Redesigning a minibinder for phosphoribosyl-AMP cyclohydrolase, change by change

The target is phosphoribosyl-AMP cyclohydrolase from Alphaproteobacteria, and the binder is a 68-residue minibinder.

Target sequence: MVKQVYTTLSSESFNVSDIKFNKDGLVPVIAQCVHSGTILMMAWMNNLSVKKTIETKDMYYFSRSRNELWKKGETSGNFQRLHELRLDCDNDTLLALIEQTGVACHTGVRSCFFKSLHDVKND

Starting binder sequence: GPMSDEEAAQFERAFQKMLQLMRDSGQATPEEVARLKEAFERHPDRLMAGDEDDADEIQALMREAMSS

The predicted pose of the binder on its target:
């Protein structure tokens, strides 16, 4: 069981089991550049994609249409390295702070403040 | 395939959280947020990446909405 807290501010941790997946085993994730704060994309994750992402530190998403995991970057080269994974206070949305190889992570440079989306209730 | 009612509700909640992050950080102007909301209303299922091509389109849409 792994607890991950990657922030410049104090935050509480969560377990993968705290995530409220829907009836199809999916949860939405927002990908945000850890350096610039740019919001890059949204996608679905399932339990396996979350576990692979934590283990490898490479972002894996779930494709509803293909019913399979996909690793961001395999065709584009724009891999997404996981720096921190946060669960929102309702436990039903993930925020992934990532570093994307390539141009998109550094576009639209604006001041961005990270706020913890952690639920203060652990387990 | 199209999103179920549950998936659509989840998407809507996650999308509103994303917009709030953008507003709170000063990352997006009200006009940029409005353009992104319009894109969501036209094509809600296109804002959830299902593969690399979807991700490229979404990131391009996000960049376009953020550049005036």
């Amino acid at each position: 069981m792994v607890k991950q807290v990657y922030t410049t501010l104090s935050s509480e941790s969560f377990n993968v089991s705290d995530i409220k997946f829907n009836k199809d085993g999916l949860v939405p994730v927002i990908a945000q550049c850890v350096h610039s704060g740019t919001i890059l994309m949204m996608a679905w994750m399932n339990n396996l994609s979350v576990k692979k992402t934590i283990e490898t530190k490479d972002m894996y998403y779930f494709s509803r249409s293909r019913n399979e995991l996909w690793k961001k970057g395999e065709t584009s080269g724009n891999f997404q390295r996981l720096h921190e994974l946060r669960l929102d206070c309702d436990n039903d949305t993930l925020l992934a702070l990532i570093e994307q190889t390539g141009v998109a992570c550094h576009t639209g440079v604006r001041s961005c403040f990270f706020k913890s989306l952690h639920d203060v209730k652990n387990d | 395939g199209p999103m179920s009612d549950e998936e659509a509700a989840q998407f809507e909640r996650a999308f509103q959280k994303m917009l709030q992050l953008m507003r709170d950080s000063g990352q997006a102007t009200p006009e940029e947020v409005a353009r992104l909301k319009e894109a969501f209303e036209r094509h809600p299922d296109r804002l959830m990446a299902g593969d690399e091509d979807d991700a490229d389109e979404i990131q391009a849409l996000m960049r376009e909405a953020m550049s005036s």

Every structure and binding effect described here is a computational prediction, not a laboratory measurement.

Round 1. Two changes come together: methionine 3 to glutamine and leucine 47 to phenylalanine. Both residues sit in loops of the binder. Met3 lightly touches the target's Trp44 and Arg64, and Leu47 grazes its Met42. The double variant is predicted to engage the target about as strongly as the starting design, which remains the best design so far. Gln3 and Phe47 make the same slight contacts as before, probably because both positions lie at the edge of the interface.

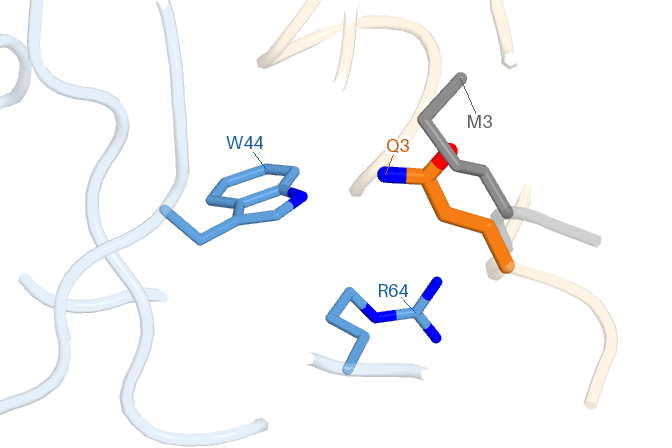
Close-up of methionine 3 to glutamine with the target's Trp44 and Arg64; the old side chain is gray, the new one orange and the target's residues blue. Only one of the repeated predictions is pictured each time, with dashes for its possible hydrogen bonds; the discussion ignores those that don't recur across predictions.

Round 2. The changes are glutamine 10 to arginine, in the first helix, and alanine 28 to glycine, in a loop. Gln10 hydrogen-bonds to the target's Asn22 and lies against Asn22, Pro28 and Trp44; Ala28 has no lasting contact. Provided both changes are present, the binder's hold on the target is expected to stay about the same, so the best design so far is kept. Arg10 now reaches the backbone of the target's Lys20 and Phe21 and lies against Asn22, Trp44 and Asp92. A positive side chain plausibly suits a spot near Asp92, offsetting the lost Asn22 hydrogen bond.

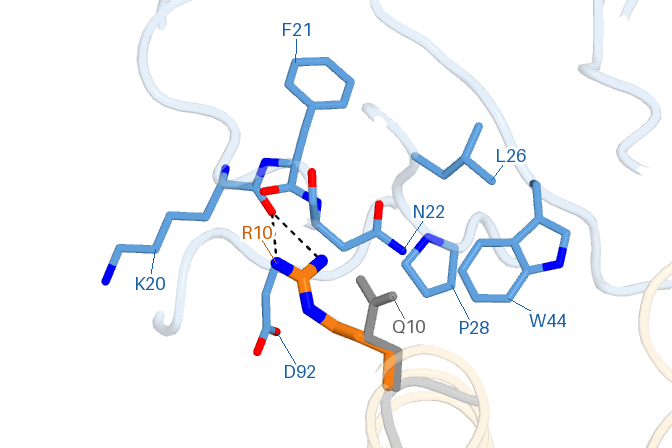
Close-up of glutamine 10 to arginine with the target's Lys20, Phe21, Asn22, Leu26, Pro28, Trp44 and Asp92.

Round 3. The change is glutamate 6 to glutamine, near the start of the first helix, where Glu6 rests against the target's Asn22. Here is what it does to this binder in the prediction: it leaves affinity about unchanged, and the best design so far stands. Gln6 only grazes Asn22 and Lys23. The two side chains are similar in size and both polar, which may be why the swap costs little.

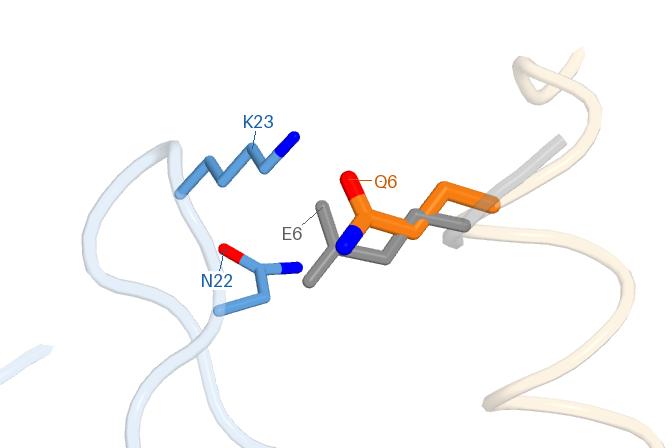
Close-up of glutamate 6 to glutamine with the target's Asn22 and Lys23.

Round 4. The change is lysine 17 to tyrosine, in the first helix. Lys17 forms salt bridges with the target's Asp88, Asp90 and Asp92 and hydrogen-bonds to Thr93. The tyrosine variant is predicted to engage the target about as strongly as the best design so far, which is retained. Tyr17 gives up all those contacts and lies against the target's Ile30 instead. Aromatic contact with a greasy residue may make up for the lost charge pairing, though the contacts alone would have suggested a cost.

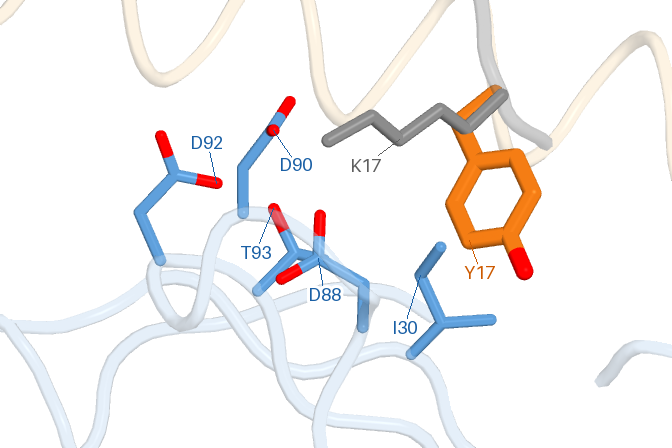
Close-up of lysine 17 to tyrosine with the target's Ile30, Asp88, Asp90, Asp92 and Thr93.

Round 5. The change is glycine 50 to methionine, in the loop before the third helix. Gly50 has no side chain, but its backbone hydrogen-bonds to the target's Ser63 and Trp70. Provided Met50 is present, the binder's hold on the target is expected to remain about the same; the best design so far does not change. The backbone bonds to Ser63 and Trp70 survive, one to Arg66 joins them, and the new side chain lies against Trp44, Ser63 and Arg64. The loop evidently has room for a larger residue, but the added contact brings no predicted gain.

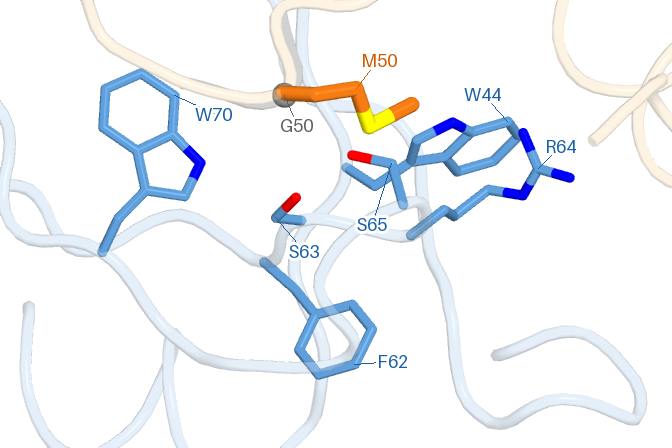
Close-up of glycine 50 to methionine with the target's Trp44, Phe62, Ser63, Arg64, Ser65 and Trp70.

Round 6. The change is phenylalanine 15 to aspartate, in the first helix, where Phe15 makes slight contact with the target's Met42. Here is what it does to this binder, as modelled: it lowers affinity, so the best design so far is kept. Asp15 still only grazes Met42. The likely reason is polarity, since a charged side chain is a poor partner for a greasy methionine.

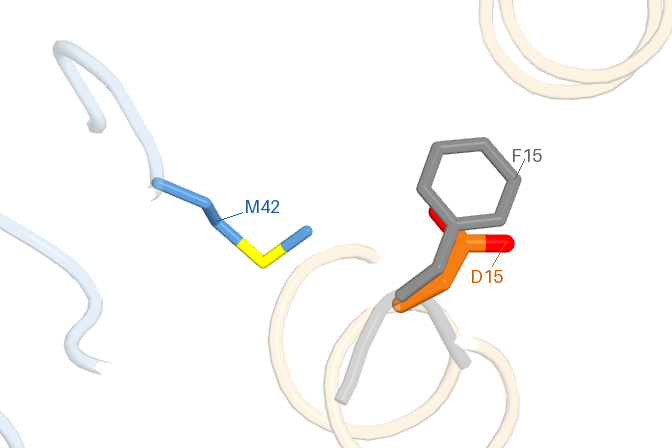
Close-up of phenylalanine 15 to aspartate with the target's Met42.

Round 7. The changes are glutamate 7 to tyrosine, in the first helix, and arginine 63 to tryptophan, in the third. Glu7 forms a salt bridge with the target's Arg64 and lies against Trp44, but it also sits near Asp24, which is negative too. Arg63 grazes Ala104 and Thr107. The double variant is predicted to engage the target about as strongly as the best design so far, which stays in place. Tyr7 hydrogen-bonds to Asp24 and lies against Leu26, Trp44 and Arg64, while Trp63 has no lasting contact. Tyrosine's polar hydroxyl and aromatic ring may together replace what the salt bridge supplied.

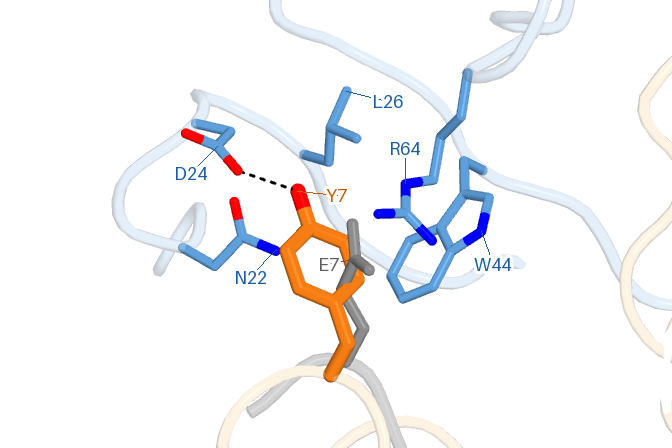
Close-up of glutamate 7 to tyrosine with the target's Asn22, Asp24, Leu26, Trp44 and Arg64.

Round 8. The change is arginine 63 to glutamine, on its own this time; Arg63 again starts with only faint contact to the target's Ala104 and Thr107. Provided Gln63 is present, the binder's hold on the target is expected to stay about the same, and the best design so far is unchanged. Gln63 settles against nothing on the target. Little was touching here, so there was probably little to lose.

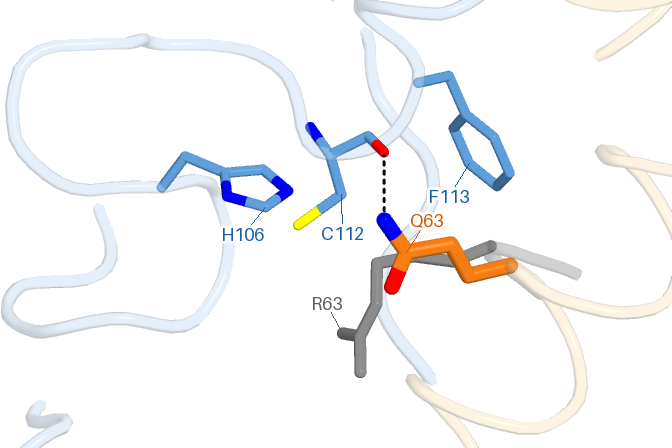
Close-up of arginine 63 to glutamine, the old binder laid onto the new pose, with the target's His106, Cys112 and Phe113.

Round 9. The change is glycine 26 to leucine, in the loop after the first helix, where Gly26 grazes the target's Arg110. Here is what it does to this binder in the prediction: it keeps affinity about the same, so the best design so far stays. Leu26 makes no lasting contact, which suggests its side chain has no greasy partner within reach.

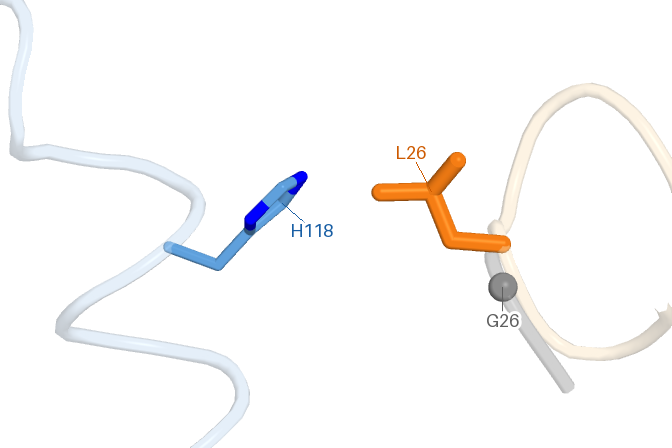
Close-up of glycine 26 to leucine with the target's His118.

Round 10. The changes are glutamate 7 to leucine and glutamine 59 to asparagine. Glu7 has the contacts described in round 7; Gln59, in the third helix, lies against the target's Leu40 and hydrogen-bonds to Gln100. The double variant is predicted to engage the target less strongly than the best design so far, which is kept. Leu7 lies against Trp44 and Arg64 but has no polar group to offer Arg64 or Asp24, unlike glutamate or tyrosine. Asn59 moves to Phe113 and loses its hydrogen bond. Either change could carry the loss; the round does not separate them.

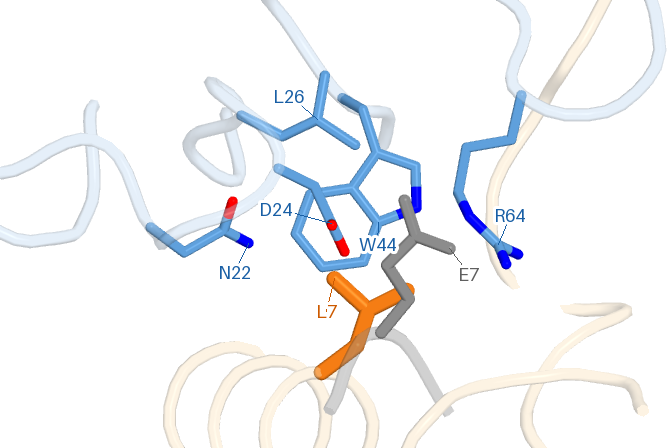
Close-up of glutamate 7 to leucine with the target's Asn22, Asp24, Leu26, Trp44 and Arg64.

Round 11. The change is methionine 18 to proline, in the middle of the first helix. Met18 lies against the target's Ile30, Ile39 and Met42. Provided Pro18 is present, the binder's hold on the target is expected to loosen greatly, and the best design so far stands. Pro18 still meets Ile30 and Ile39 but not Met42, and Gln10, on the same helix, loses its contacts with Asn22 and Trp44. Proline fits poorly inside a helix, so the damage probably reaches well beyond one side chain.

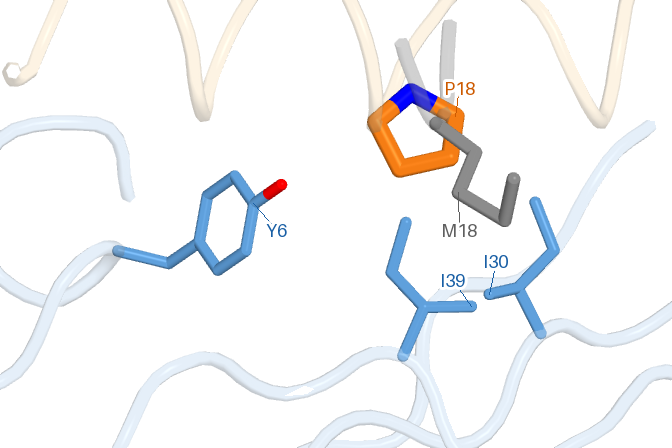
Close-up of methionine 18 to proline, the old binder laid onto the new pose, with the target's Tyr6, Ile30 and Ile39.

Round 12. The changes are leucine 21 to phenylalanine, in the first helix, and alanine 49 to tyrosine, in the loop before the third. Leu21 lies against the target's Ile39; Ala49 pairs backbone to backbone with Met42 and touches Trp70. Here is what the pair does to this binder, as modelled: it lowers affinity, so the best design so far is retained. Phe21 only grazes Ile30, and Tyr49 shifts its backbone pairing to Arg64 and lies against that residue. Both new side chains are bulkier and may fit less well, but the blame cannot be divided between them.

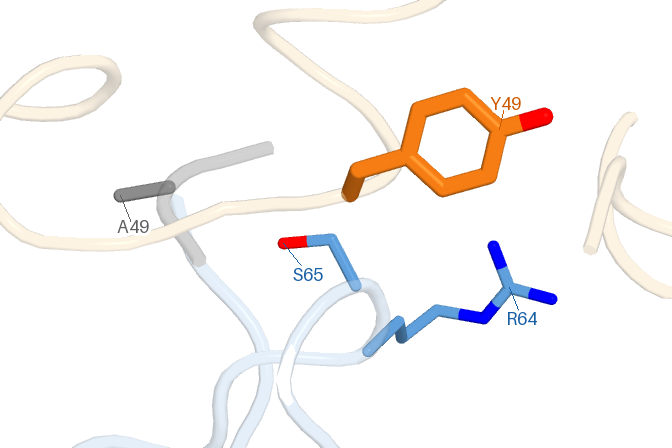
Close-up of alanine 49 to tyrosine, the old binder laid onto the new pose, with the target's Arg64 and Ser65.

Round 13. The change is arginine 63 to lysine, at the third-helix position that grazes the target's Ala104 and Thr107. The lysine variant is predicted to engage the target about as strongly as the best design so far, which remains. Lys63 makes no lasting contact, much like the glutamine and tryptophan tried there before. The position seems too marginal for its side chain to matter much.

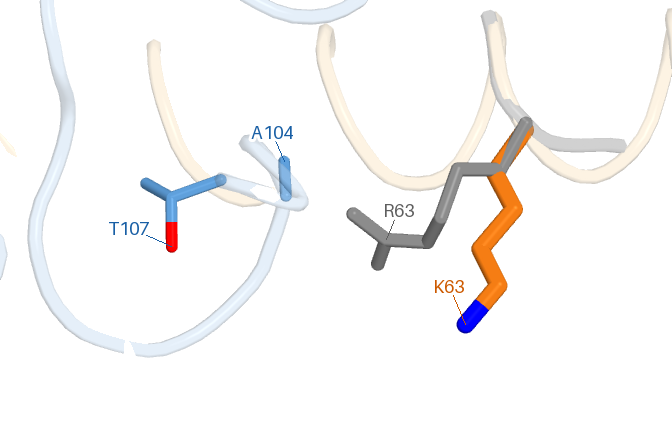
Close-up of arginine 63 to lysine with the target's Ala104 and Thr107.

Round 14. The change is glutamine 27 to tryptophan, in the loop after the first helix, where Gln27 lies against the target's Thr38. Provided Trp27 is present, the binder's hold on the target is expected to stay about the same; the best design so far does not change. Trp27 lies against Gly37, Thr38 and Ile39, and its side chain hydrogen-bonds to the backbone of Ser36. The larger ring finds more to touch, yet the contacts do not explain why this brings no gain.

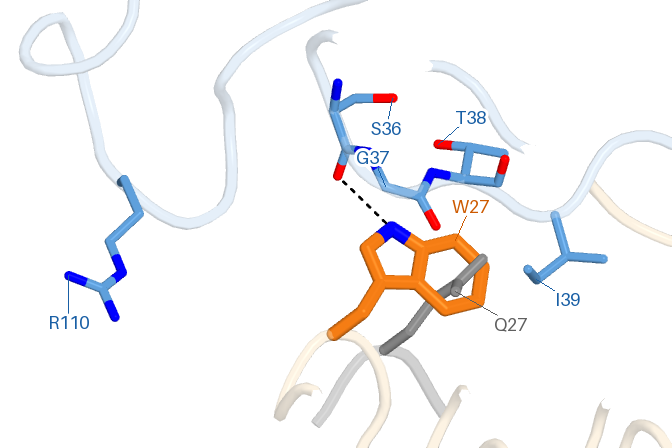
Close-up of glutamine 27 to tryptophan with the target's Ser36, Gly37, Thr38, Ile39 and Arg110.

Round 15. The change is aspartate 51 to tryptophan, in the loop before the third helix. Asp51 forms a salt bridge with the target's Arg66. Here is what it does to this binder in the prediction: it lowers affinity, and the best design so far is kept. Trp51 merely grazes Trp70, the binder shifts on the target, and neighboring Glu52 loses its salt bridge with Lys72. Removing a negative charge from a positively charged patch is the likely cause.

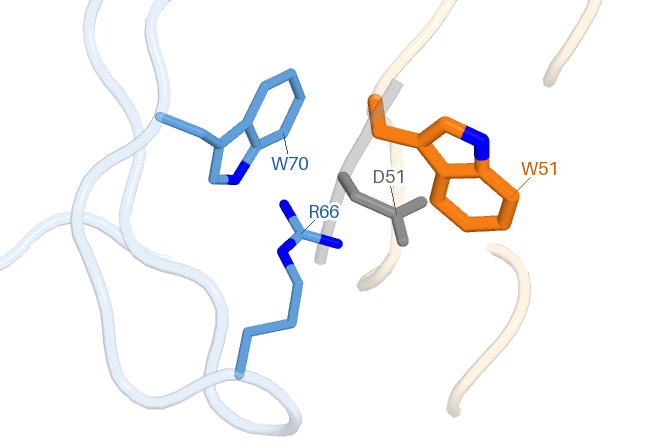
Close-up of aspartate 51 to tryptophan with the target's Arg66 and Trp70.

Round 16. The changes are methionine 3 to proline and glutamate 7 to aspartate. Met3 grazes the target's Trp44 and Arg64; Glu7 bridges to Arg64 and lies against Trp44, close to Asp24. The double variant is predicted to engage the target more strongly than the best design so far, and it takes that place. Pro3 now lies against Arg64. Asp7 keeps the salt bridge and the Trp44 contact and adds a hydrogen bond to Asn22. A shorter acid may suit this spot, but the two changes were not tested apart.

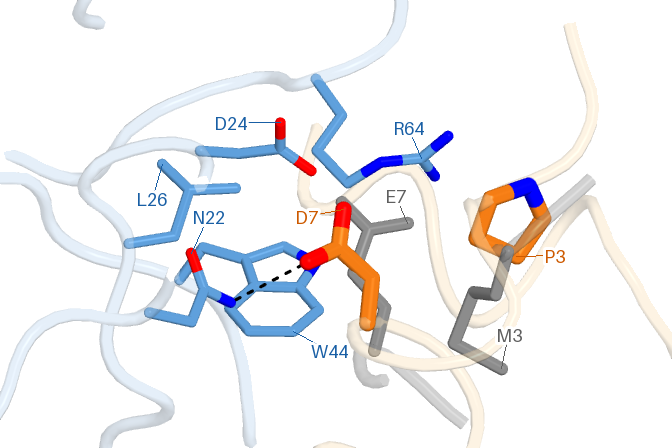
Close-up of methionine 3 to proline and glutamate 7 to aspartate with the target's Asn22, Asp24, Leu26, Trp44 and Arg64.

Round 17. The change is glutamine 10 to glutamate, made on the new best design. There Gln10 hydrogen-bonds to the target's Asn22 and to the backbone of Asp92, and lies against Pro28. Provided Glu10 is present, the binder's hold on the target is expected to loosen, so the round 16 design stays the best so far. Glu10 keeps Asn22 and Pro28 but loses the bond to Asp92. Two negative side chains near each other would repel, which also fits arginine being tolerated here in round 2.

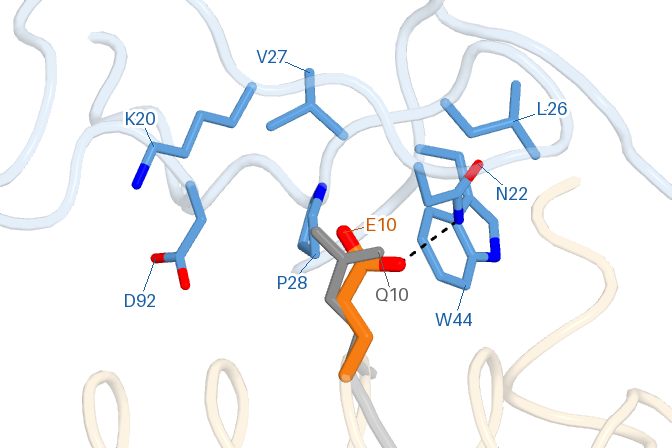
Close-up of glutamine 10 to glutamate with the target's Lys20, Asn22, Leu26, Val27, Pro28, Trp44 and Asp92.

Round 18. The changes are glutamate 6 to leucine and serine 68 to aspartate. Glu6 lies against the target's Lys23; Ser68, at the binder's tail end, has no lasting contact. Here is what the pair does to this binder, as modelled: it lowers affinity greatly, and the best design so far is kept. Leu6 only grazes Lys23, and Asp68 still touches nothing. Leucine offers lysine neither charge nor polarity, but that small local loss does not fully explain so large a drop, and the changes were not separated.

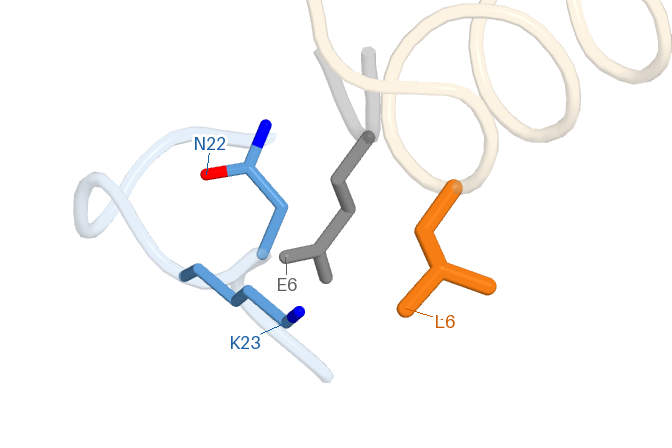
Close-up of glutamate 6 to leucine with the target's Asn22 and Lys23.

Round 19. The change is alanine 49 to glutamine. In the best design so far, Ala49 pairs backbone to backbone with the target's Arg64. The glutamine variant is predicted to engage the target more strongly than that design and replaces it. Gln49 keeps the backbone pairing, while its side chain hydrogen-bonds to Arg64 and to the backbone of Ser65. A polar side chain that can form these bonds is the likely advantage; the tyrosine of round 12 formed none here.

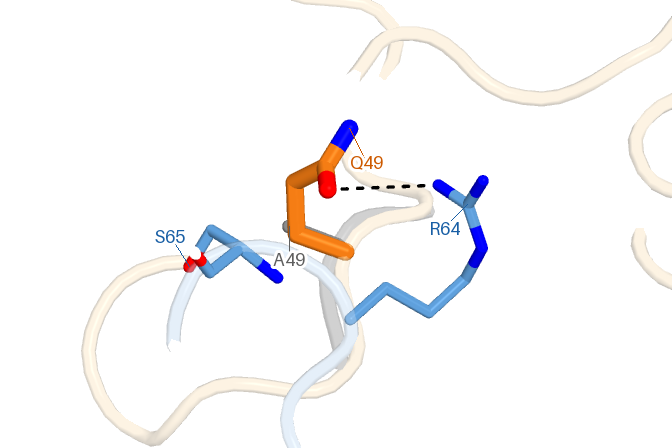
Close-up of alanine 49 to glutamine with the target's Arg64 and Ser65.

The overall best is the round 19 design, which carries proline 3, aspartate 7 and glutamine 49. It is predicted to bind far more strongly than the starting design.

Final binder sequence: GPPSDEDAAQFERAFQKMLQLMRDSGQATPEEVARLKEAFERHPDRLMQGDEDDADEIQALMREAMSS

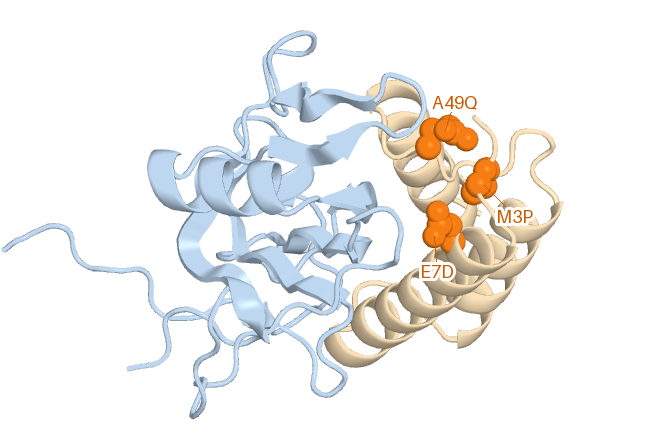
The whole final complex, target pale blue and binder pale orange, with the side chains that differ from the start shown as orange spheres.

What does this target want from a binder? The predictions favor a first helix with a greasy face. Phe11, Phe15, Met18, Leu21 and Met22 of the binder cover the target's Ile30, Ile39 and Met42, and this face should be kept free of charge at 15 and of proline at 18. Phenylalanine at 21 is doubtful, having been tried only alongside tyrosine 49.

Around that face, polarity matters. Position 6, near the target's Lys23, accepts glutamate or glutamine, while leucine looks risky, though it was tested only in a pair. Position 7 seems to want a side chain with a polar group, aspartate perhaps best of all, with the same caution about paired changes. Position 10 should be neutral or positive, because Asp92 is close by. Lys17 pairs well with the target's aspartates, yet tyrosine is predicted to do as well.

The loop before the third helix meets Arg64, Ser65, Trp70 and Lys72. Glutamine suits position 49, and an acid is favored at 51, where tryptophan is predicted to cost affinity; Glu52 adds a salt bridge to Lys72. Positions 26, 27, 50 and 63 tolerated the changes tried there, so they offer freedom but no predicted gain so far.